Client: Which residue stands out at this site on N-alpha-acetyltransferase 40 from Methanomicrobia?

Consultant: A target tryptophan, which separate helices of the starting minibinder both touch. All structures here are predicted, and every effect on binding is a computed judgment of the modelled interface, not a measurement.

Client: Here is the target: MKKIERCQLKDFNEGDIAFIVTITKENMAPLIKEAWGLDWDKSFEERYVKDLRSSGVVKKIYKGDKLVGYCWFSEHDKDNEVFINSIQLGKDYQGKGTGVQVLKLIEHIALNRNMKYLSLAVQETNLNAIGVYQRFGFCEVSRGNGSILMRKLIVRS

And the 66-residue starting binder: LSSEERTWVRLYRMSLRLFSSRLSEEEIEELRRLIDGVEEGDEEAWERLEESGSVAFSNSSIFIQI

The predicted pose of the binder on its target:
Amino acid sequence: MKKIERCQLKDFNEGDIAFIVTITKENMAPLIKEAWGLDWDKSFEERYVKDLRSSGVVKKIYKGDKLVGYCWFSEHDKDNEVFINSIQLGKDYQGKGTGVQVLKLIEHIALNRNMKYLSLAVQETNLNAIGVYQRFGFCEVSRGNGSILMRKLIVRS
Amino acid sequence: LSSEERTWVRLYRMSLRLFSSRLSEEEIEELRRLIDGVEEGDEEAWERLEESGSVAFSNSSIFIQI
């Protein structure tokens, strides 16, 4: 019988910080270096963790019983939006539809909280991600400094 | 301030917090002053932020790996 591997979001706890740091560094350090010439050092790591712990909601992402990543999003009531701060998947799970499953889960959370919009920012040079977001229903709102702000109007199906 | 503008202010402030280590103290303070100006509705501050091209403002999609 074939196992169905669905994404689930589970609560984050303090024991998960090491996992979050490891996977985030693996994914982001090369990109930060390429984009800005900055190294991922201990100081940057501490600032990232401080931000992540100080605001928003952090959830672990499971595919079946495997921990494959995390997401971090913030609710901004005044703007009627859920802003996606980060989605980090292990490299073996990138580009395979897992990210879209996570977007659907976050959208469901936002809908249940009566938020009108999902929002994210994406580098204008990341054409693959932009394509994924557009197919998911995000539209460009504006751009600045190499980034595009995208929003999806959440509609009940 | 529009909803979109508030979102950009949050992004710029986060970017400044995370990526300012390569900037001088003078550059950090100028950027902070511009962001405060944008939050207060200063259109000239918007234009200057967009023109800066600073790494501190080239943010965001690096945070999402899908």

How do they meet?

Consultant: That tryptophan is Trp36, contacted by binder helices 1 and 4. Helix 1 also spans the target's acidic Asp79 and Glu81, nonpolar Phe83 and Leu149, and aromatic Phe44 and Tyr48. The binder's tail pairs its backbone with the target strand at Ile87.

Client: What do R17S, S61N and Q65R do to the binder?

Consultant: The variant ranks worse than the start. In helix 1, Ser17 gives up arginine's salt bridge to target Asp51, a plausible cost. Asn61 in helix 4 settles against target Ala121, and Arg65 in the tail adds target Met28, Leu31 and Leu89. Their separate effects are unknown.

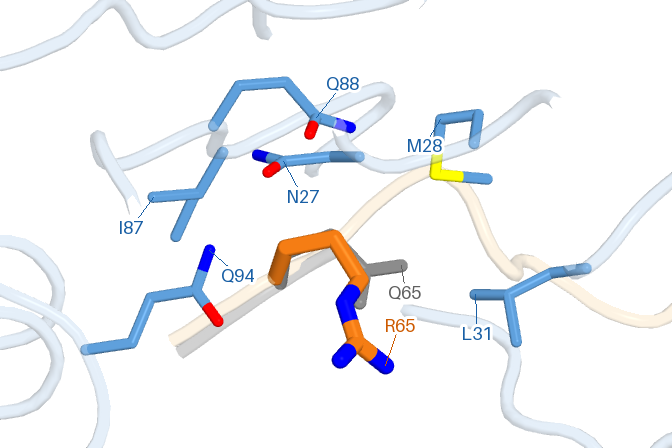
Q65R near target Asn27, Met28, Leu31 and Gln88, with the old side chain gray, the new one orange and target residues blue. Each close-up shows one of several predicted models, with close polar atoms joined by dashes; the text follows the consensus of the predictions, so the two can differ.

Client: And E50H, S58E and N59G?

Consultant: This ranks better and becomes the best design so far. His50 in helix 3 hydrogen-bonds to the backbone of target Arg143, which glutamate only grazed. In helix 4, Glu58 lies against target Trp36, while Gly59 mostly withdraws from it. The longer residue 58 may take over that contact.

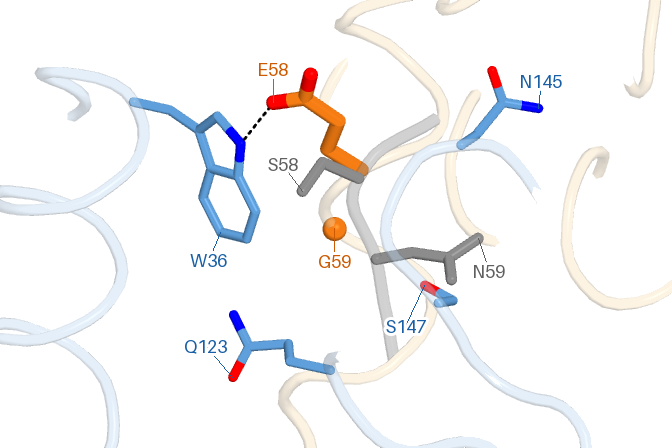
N59G and S58E beside target Trp36, Gln123 and Asn145.

Client: Building on that, what about S20G, R22A and S61N?

Consultant: They are predicted to be tolerated, with no real gain, so they aren't kept. Binder position 20 has no lasting contact either way, and Ala22 still reaches target Trp36. Asn61 exchanges serine's hydrogen bonds to target Gln123 and Ser147 for one to Asn126, perhaps an even trade.

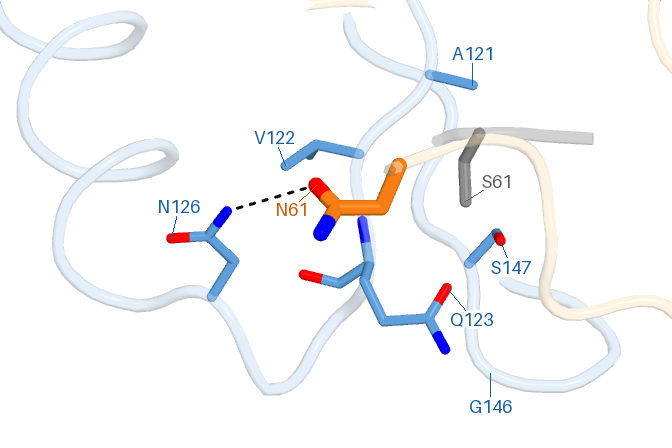
S61N among target Ala121, Gln123, Asn126 and Ser147.

Client: How do S3T, R17E, L18I and I64A fare?

Consultant: The calculation disfavors them. Glu17 puts a negative charge beside target Asp51, replacing attraction with likely repulsion. Thr3 loses target Arg151, and Ile18 loses Arg47 and Tyr48. In the tail, Ala64 is too short to keep isoleucine's contacts with target Ile84, Ile87 and Leu120.

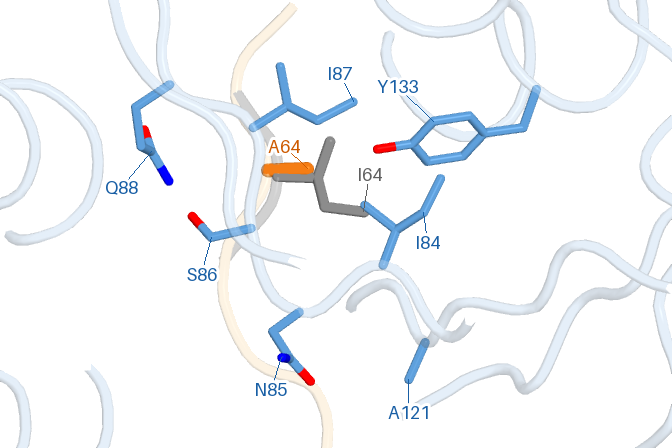
I64A beside target Ile84, Ser86 and Ile87.

Client: Suppose we take T7I, E58N and I64W.

Consultant: The ranking is essentially unchanged, and we keep the earlier design. Trp64 retains isoleucine's partners and adds target Tyr133, suggesting room for bulk. Ile7 keeps its nonpolar contacts but cannot form threonine's hydrogen bonds to target Glu81 and Arg151. Asn58 meets target Trp36 through a backbone hydrogen bond. Gains and losses may cancel.

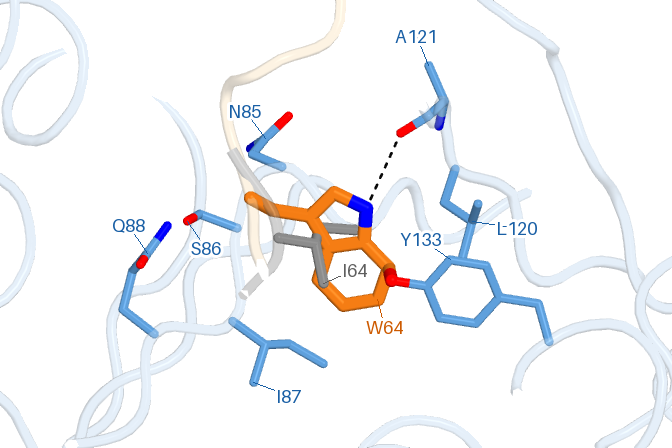
I64W near target Ile87, Leu120 and Tyr133.

Client: What comes of G53A, S61N and I64L?

Consultant: They are predicted to weaken binding. Ala53, in a binder loop, skims target Asn145 as glycine did. Asn61 loses target Ala121 and Val122, and Leu64 loses Ile84. Since Asn61 was tolerated in other company, leucine's shape or the lost glycine flexibility may matter.

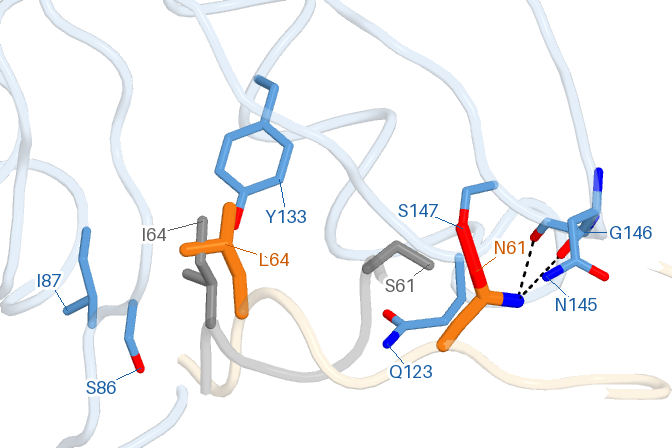
I64L and S61N with target Ser86, Ile87, Gln123 and Ser147.

Client: What about W8Q, S61V and I66L?

Consultant: That variant ranks far worse, and no reliable binding arrangement emerges. Trp8 in helix 1 had covered target Arg143, Gly144, Ser147 and Leu149, a broad surface glutamine is unlikely to match. Val61 lacks serine's hydroxyl, and Leu66 reshapes the terminal residue that lay against target Ile87 and Tyr133. Any of these could contribute.

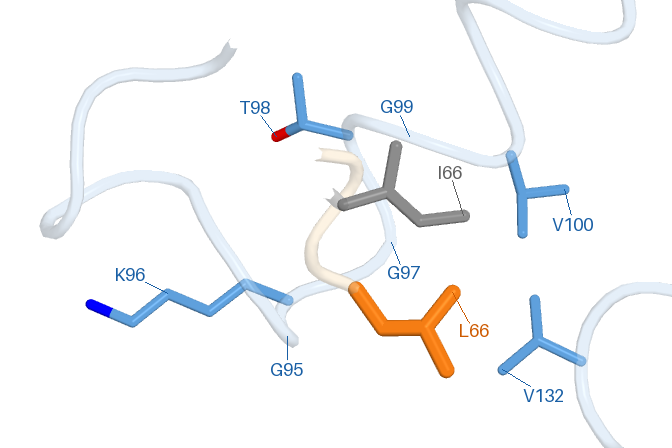
I66L near target Gly95, Gly99 and Val132, with the variant overlaid on the earlier design's pose.

Client: How about M14F, R17K and L18D, all in helix 1?

Consultant: They are computed to be strongly unfavorable. Phe14 still touches target Trp72, and Lys17 preserves the salt bridge to Asp51. Asp18 is the likeliest cause: it loses target Tyr48 and brings negative charge near Asp51, where leucine offered a nonpolar surface. Neighboring binder Phe19 also leaves target Ile32 and Phe44.

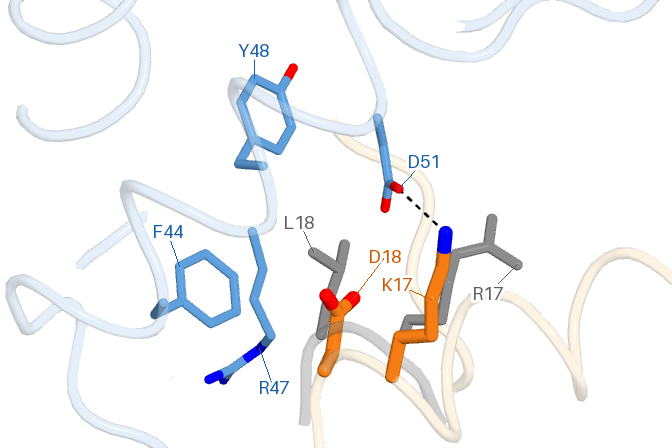
L18D and R17K facing target Phe44, Arg47, Tyr48 and Asp51.

Client: And L49F, S61D and I64T?

Consultant: The variant ranks worse. Asp61 preserves serine's contacts, but Phe49 in helix 3 loses a backbone hydrogen bond to target Asn145. Thr64 hydrogen-bonds to the backbone of target Ile87 while surrendering Ile84 and Leu120. A small polar residue probably fills that nonpolar space poorly.

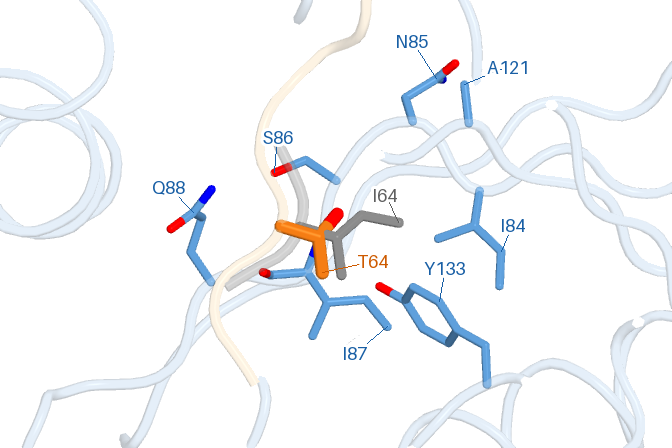
I64T alongside target Ile84, Ser86 and Ile87.

Client: Where do L11I, S21P, F57L and Q65R land?

Consultant: The calculation favors them, making this the best design so far. Ile11 keeps target Phe83 and Ala121, Leu57 keeps Asn145, and Pro21 now rests against Arg47. Arg65 extends along target Met28 and Leu31, as its long hydrocarbon stem allows, and adds backbone pairing with Leu89. It made those contacts in a variant that ranked worse, too, so it cannot take sole credit.

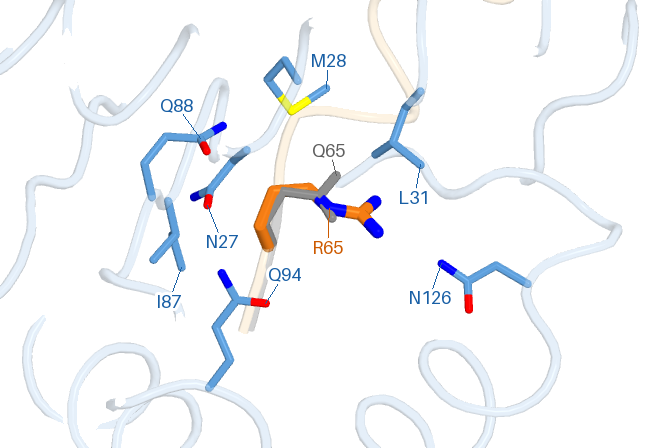
Q65R beside target Asn27, Met28, Leu31 and Gln88.

Client: From that design, what do F19V, L57H, I62D and R65F do?

Consultant: They are predicted to be severely damaging, and the binder sits differently. Val19 keeps only target Leu38 from phenylalanine's cluster of Ile32, Trp36, Leu38 and Phe44. Asp62 puts charge where isoleucine met target Met28 and Trp36. His57 leaves target Asn145, and Phe65 loses the strand pairing. Stripping nonpolar cover from around Trp36 probably contributes.

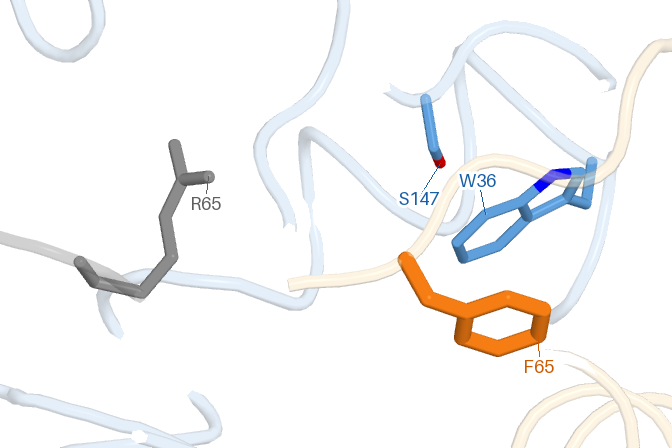
R65F near target Trp36 and Ser147, with the old binder overlaid on the new pose.

Client: What happens with Y12T, R22I, L57T and E58S?

Consultant: This ranks worse. Thr57 and Ser58 make new hydrogen bonds around target Asn145 and Ser147, but Ser58 gives up Trp36 and Gln123. In helix 1, Thr12 falls short of target Asn145, and Ile22 loses arginine's hydrogen bond to the Trp36 backbone. The new bonds apparently don't repay the lost reach.

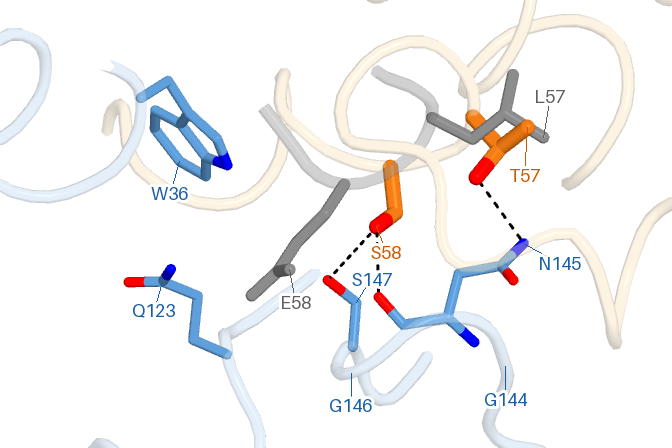
E58S and L57T near target Trp36, Gln123, Asn145 and Ser147.

Client: Consider R6Q, R10E, S52K and F63R.

Consultant: They are heavily disfavored by the calculation, with no dependable placement of the binder. Arg6 and Arg10 had formed salt bridges at the target's Asp79 and Glu81 patch, which Glu10 would likely repel. Ser52 had hydrogen-bonded to target Asn145. Arg63 brings charge to where the tail's phenylalanine nestled among target Met28, Phe44 and Tyr48. The blame can't be divided.

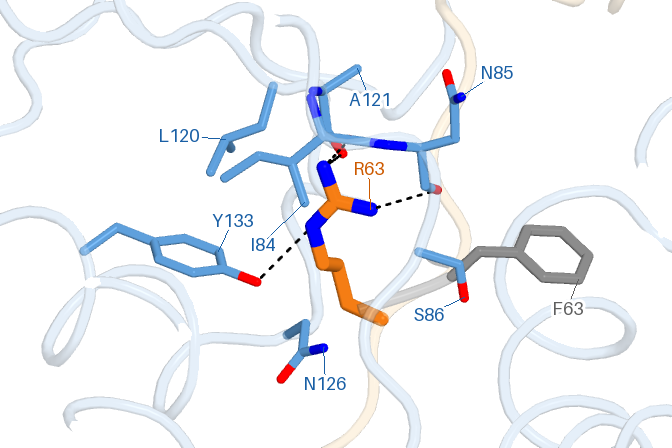
F63R with target Ile84, Ser86, Leu120 and Tyr133.

Client: How does R22Y with S61M and I66V compare?

Consultant: It is computed to be unfavorable. Tyr22 moves its hydrogen bond from the target's Trp36 backbone to that of Asp39. Met61 reaches target Trp36 but loses the bond to Ser147. The shorter Val66 gains target Val132 while losing Ile87, Leu89, Tyr133 and backbone pairing with Gly95, which may loosen the tail.

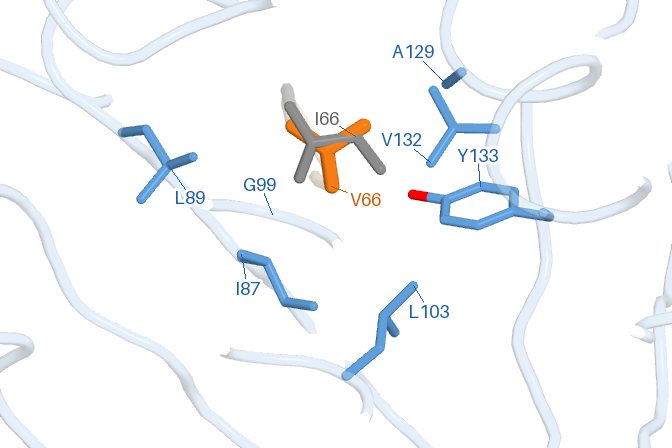
I66V among target Ile87, Leu89, Gly99, Val132 and Tyr133.

Client: And S54D, S61N and I64L?

Consultant: Together they are predicted to weaken binding. Asp54 and its neighbors in the binder loop lose hydrogen bonds to target Asn145. Asn61 bonds to target Gln123 instead of Ser147. Leu64 gains target Tyr133 but again misses Ile84, hinting that isoleucine's branching fits better.

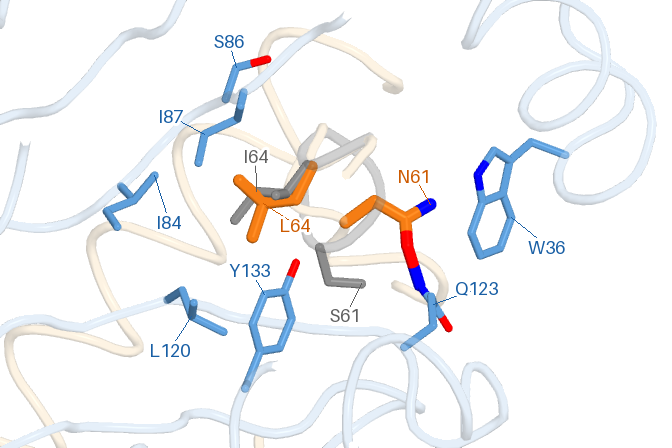
I64L and S61N near target Ile84, Ile87, Leu120 and Gln123.

Client: What of S3L, R6M, R22I and E58Y?

Consultant: The variant ranks worse. Leu3 touches more of the target but loses serine's hydrogen bonds to Asp79 and Arg151, and Met6 forfeits the Asp79 salt bridge. Ile22 drops its bond to the target's Trp36 backbone, while Tyr58 leaves Trp36 and Gln123. Nonpolar bulk seems a poor substitute for these polar links.

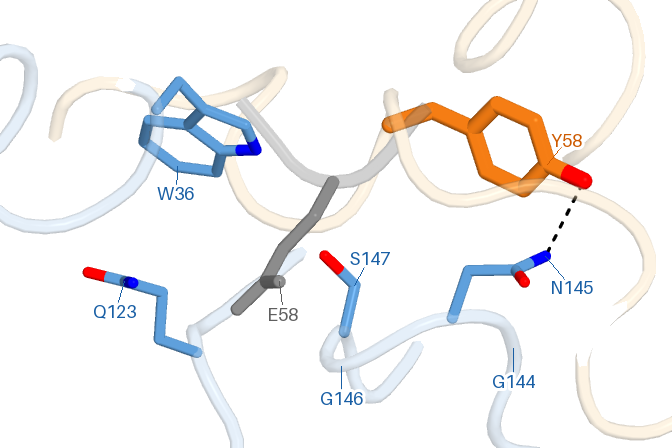
E58Y with target Trp36, Gln123, Asn145 and Ser147.

Client: How do T7N, L18E and R22I turn out?

Consultant: They rank far worse, and the prediction cannot place the binder with confidence. Glu18 puts an acid where leucine lay against target Phe44 and Tyr48, echoing Asp18. Asn7 lacks the threonine methyl that may suit target Phe83 and Leu149. Ile22 appeared in milder setbacks, so it probably doesn't explain this alone.

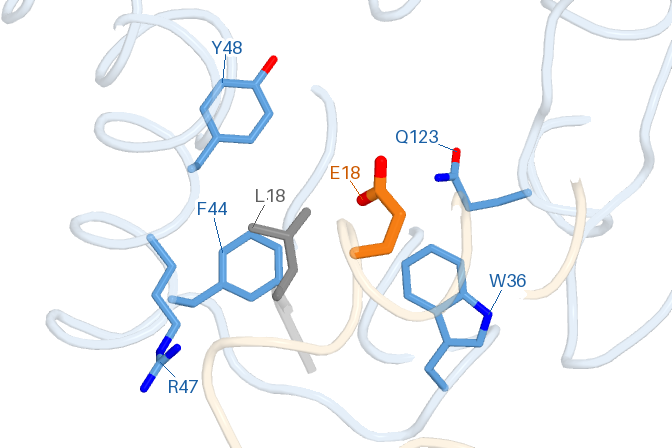
L18E near target Phe44, Arg47 and Tyr48.

Client: And Y12Q, R17K, L18D and S61Q?

Consultant: These are predicted to be very damaging, leaving no trustworthy complex. Gln12 removes the ring that met target Asn145, and Gln61 may crowd serine's spot by Ala121 and Val122. Lys17 conserves charge, so suspicion again falls on Asp18. Every variant with an acid there ranks far worse, though always alongside other edits.

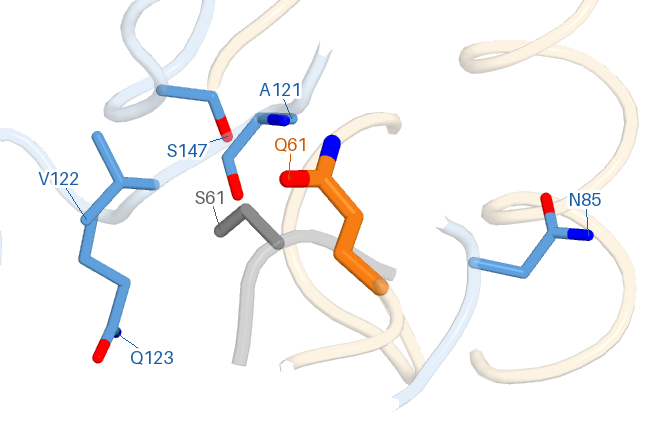
S61Q near target Ala121, Val122, Gln123 and Ser147, with the variant overlaid on the earlier design's pose.

Client: Which design is best overall?

Consultant: The one carrying E50H, S58E and N59G plus L11I, S21P, F57L and Q65R. It ranks better than the start, and its interface is predicted with confidence.

Its sequence is: LSSEERTWVRIYRMSLRLFSPRLSEEEIEELRRLIDGVEEGDEEAWERLHESGSVALEGSSIFIRI

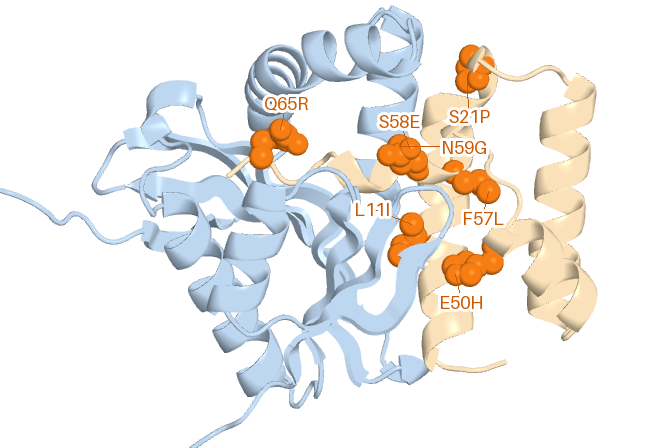
The whole final complex, with the target pale blue, the binder pale orange and side chains that differ from the start as orange spheres.

Client: So what does this target want from a binder?

Consultant: The predictions favor nonpolar anchors flanked by matched charges, although grouped edits make each position's role an inference. In helix 1, they favor binder Trp8 over target Leu149, Leu18 against Phe44 and Tyr48, and Phe19 beside Trp36. Positive side chains at binder positions 6, 10 and 17 suit target Asp79, Glu81 and Asp51.

The binder's middle section does well keeping its hydrogen bonds to target Asn145, with Glu58 and Ile62 against Trp36 and a compact polar residue, such as serine, at 61. Its tail should pair with the target's Ile87 strand, presenting aromatic Phe63, isoleucine or perhaps tryptophan at 64, a long side chain such as Arg65, and Ile66.

The predictions disfavor acids at binder positions 10, 17, 18 and 62, smaller or charged replacements for the aromatic anchors, and shorter side chains at 64 and 66.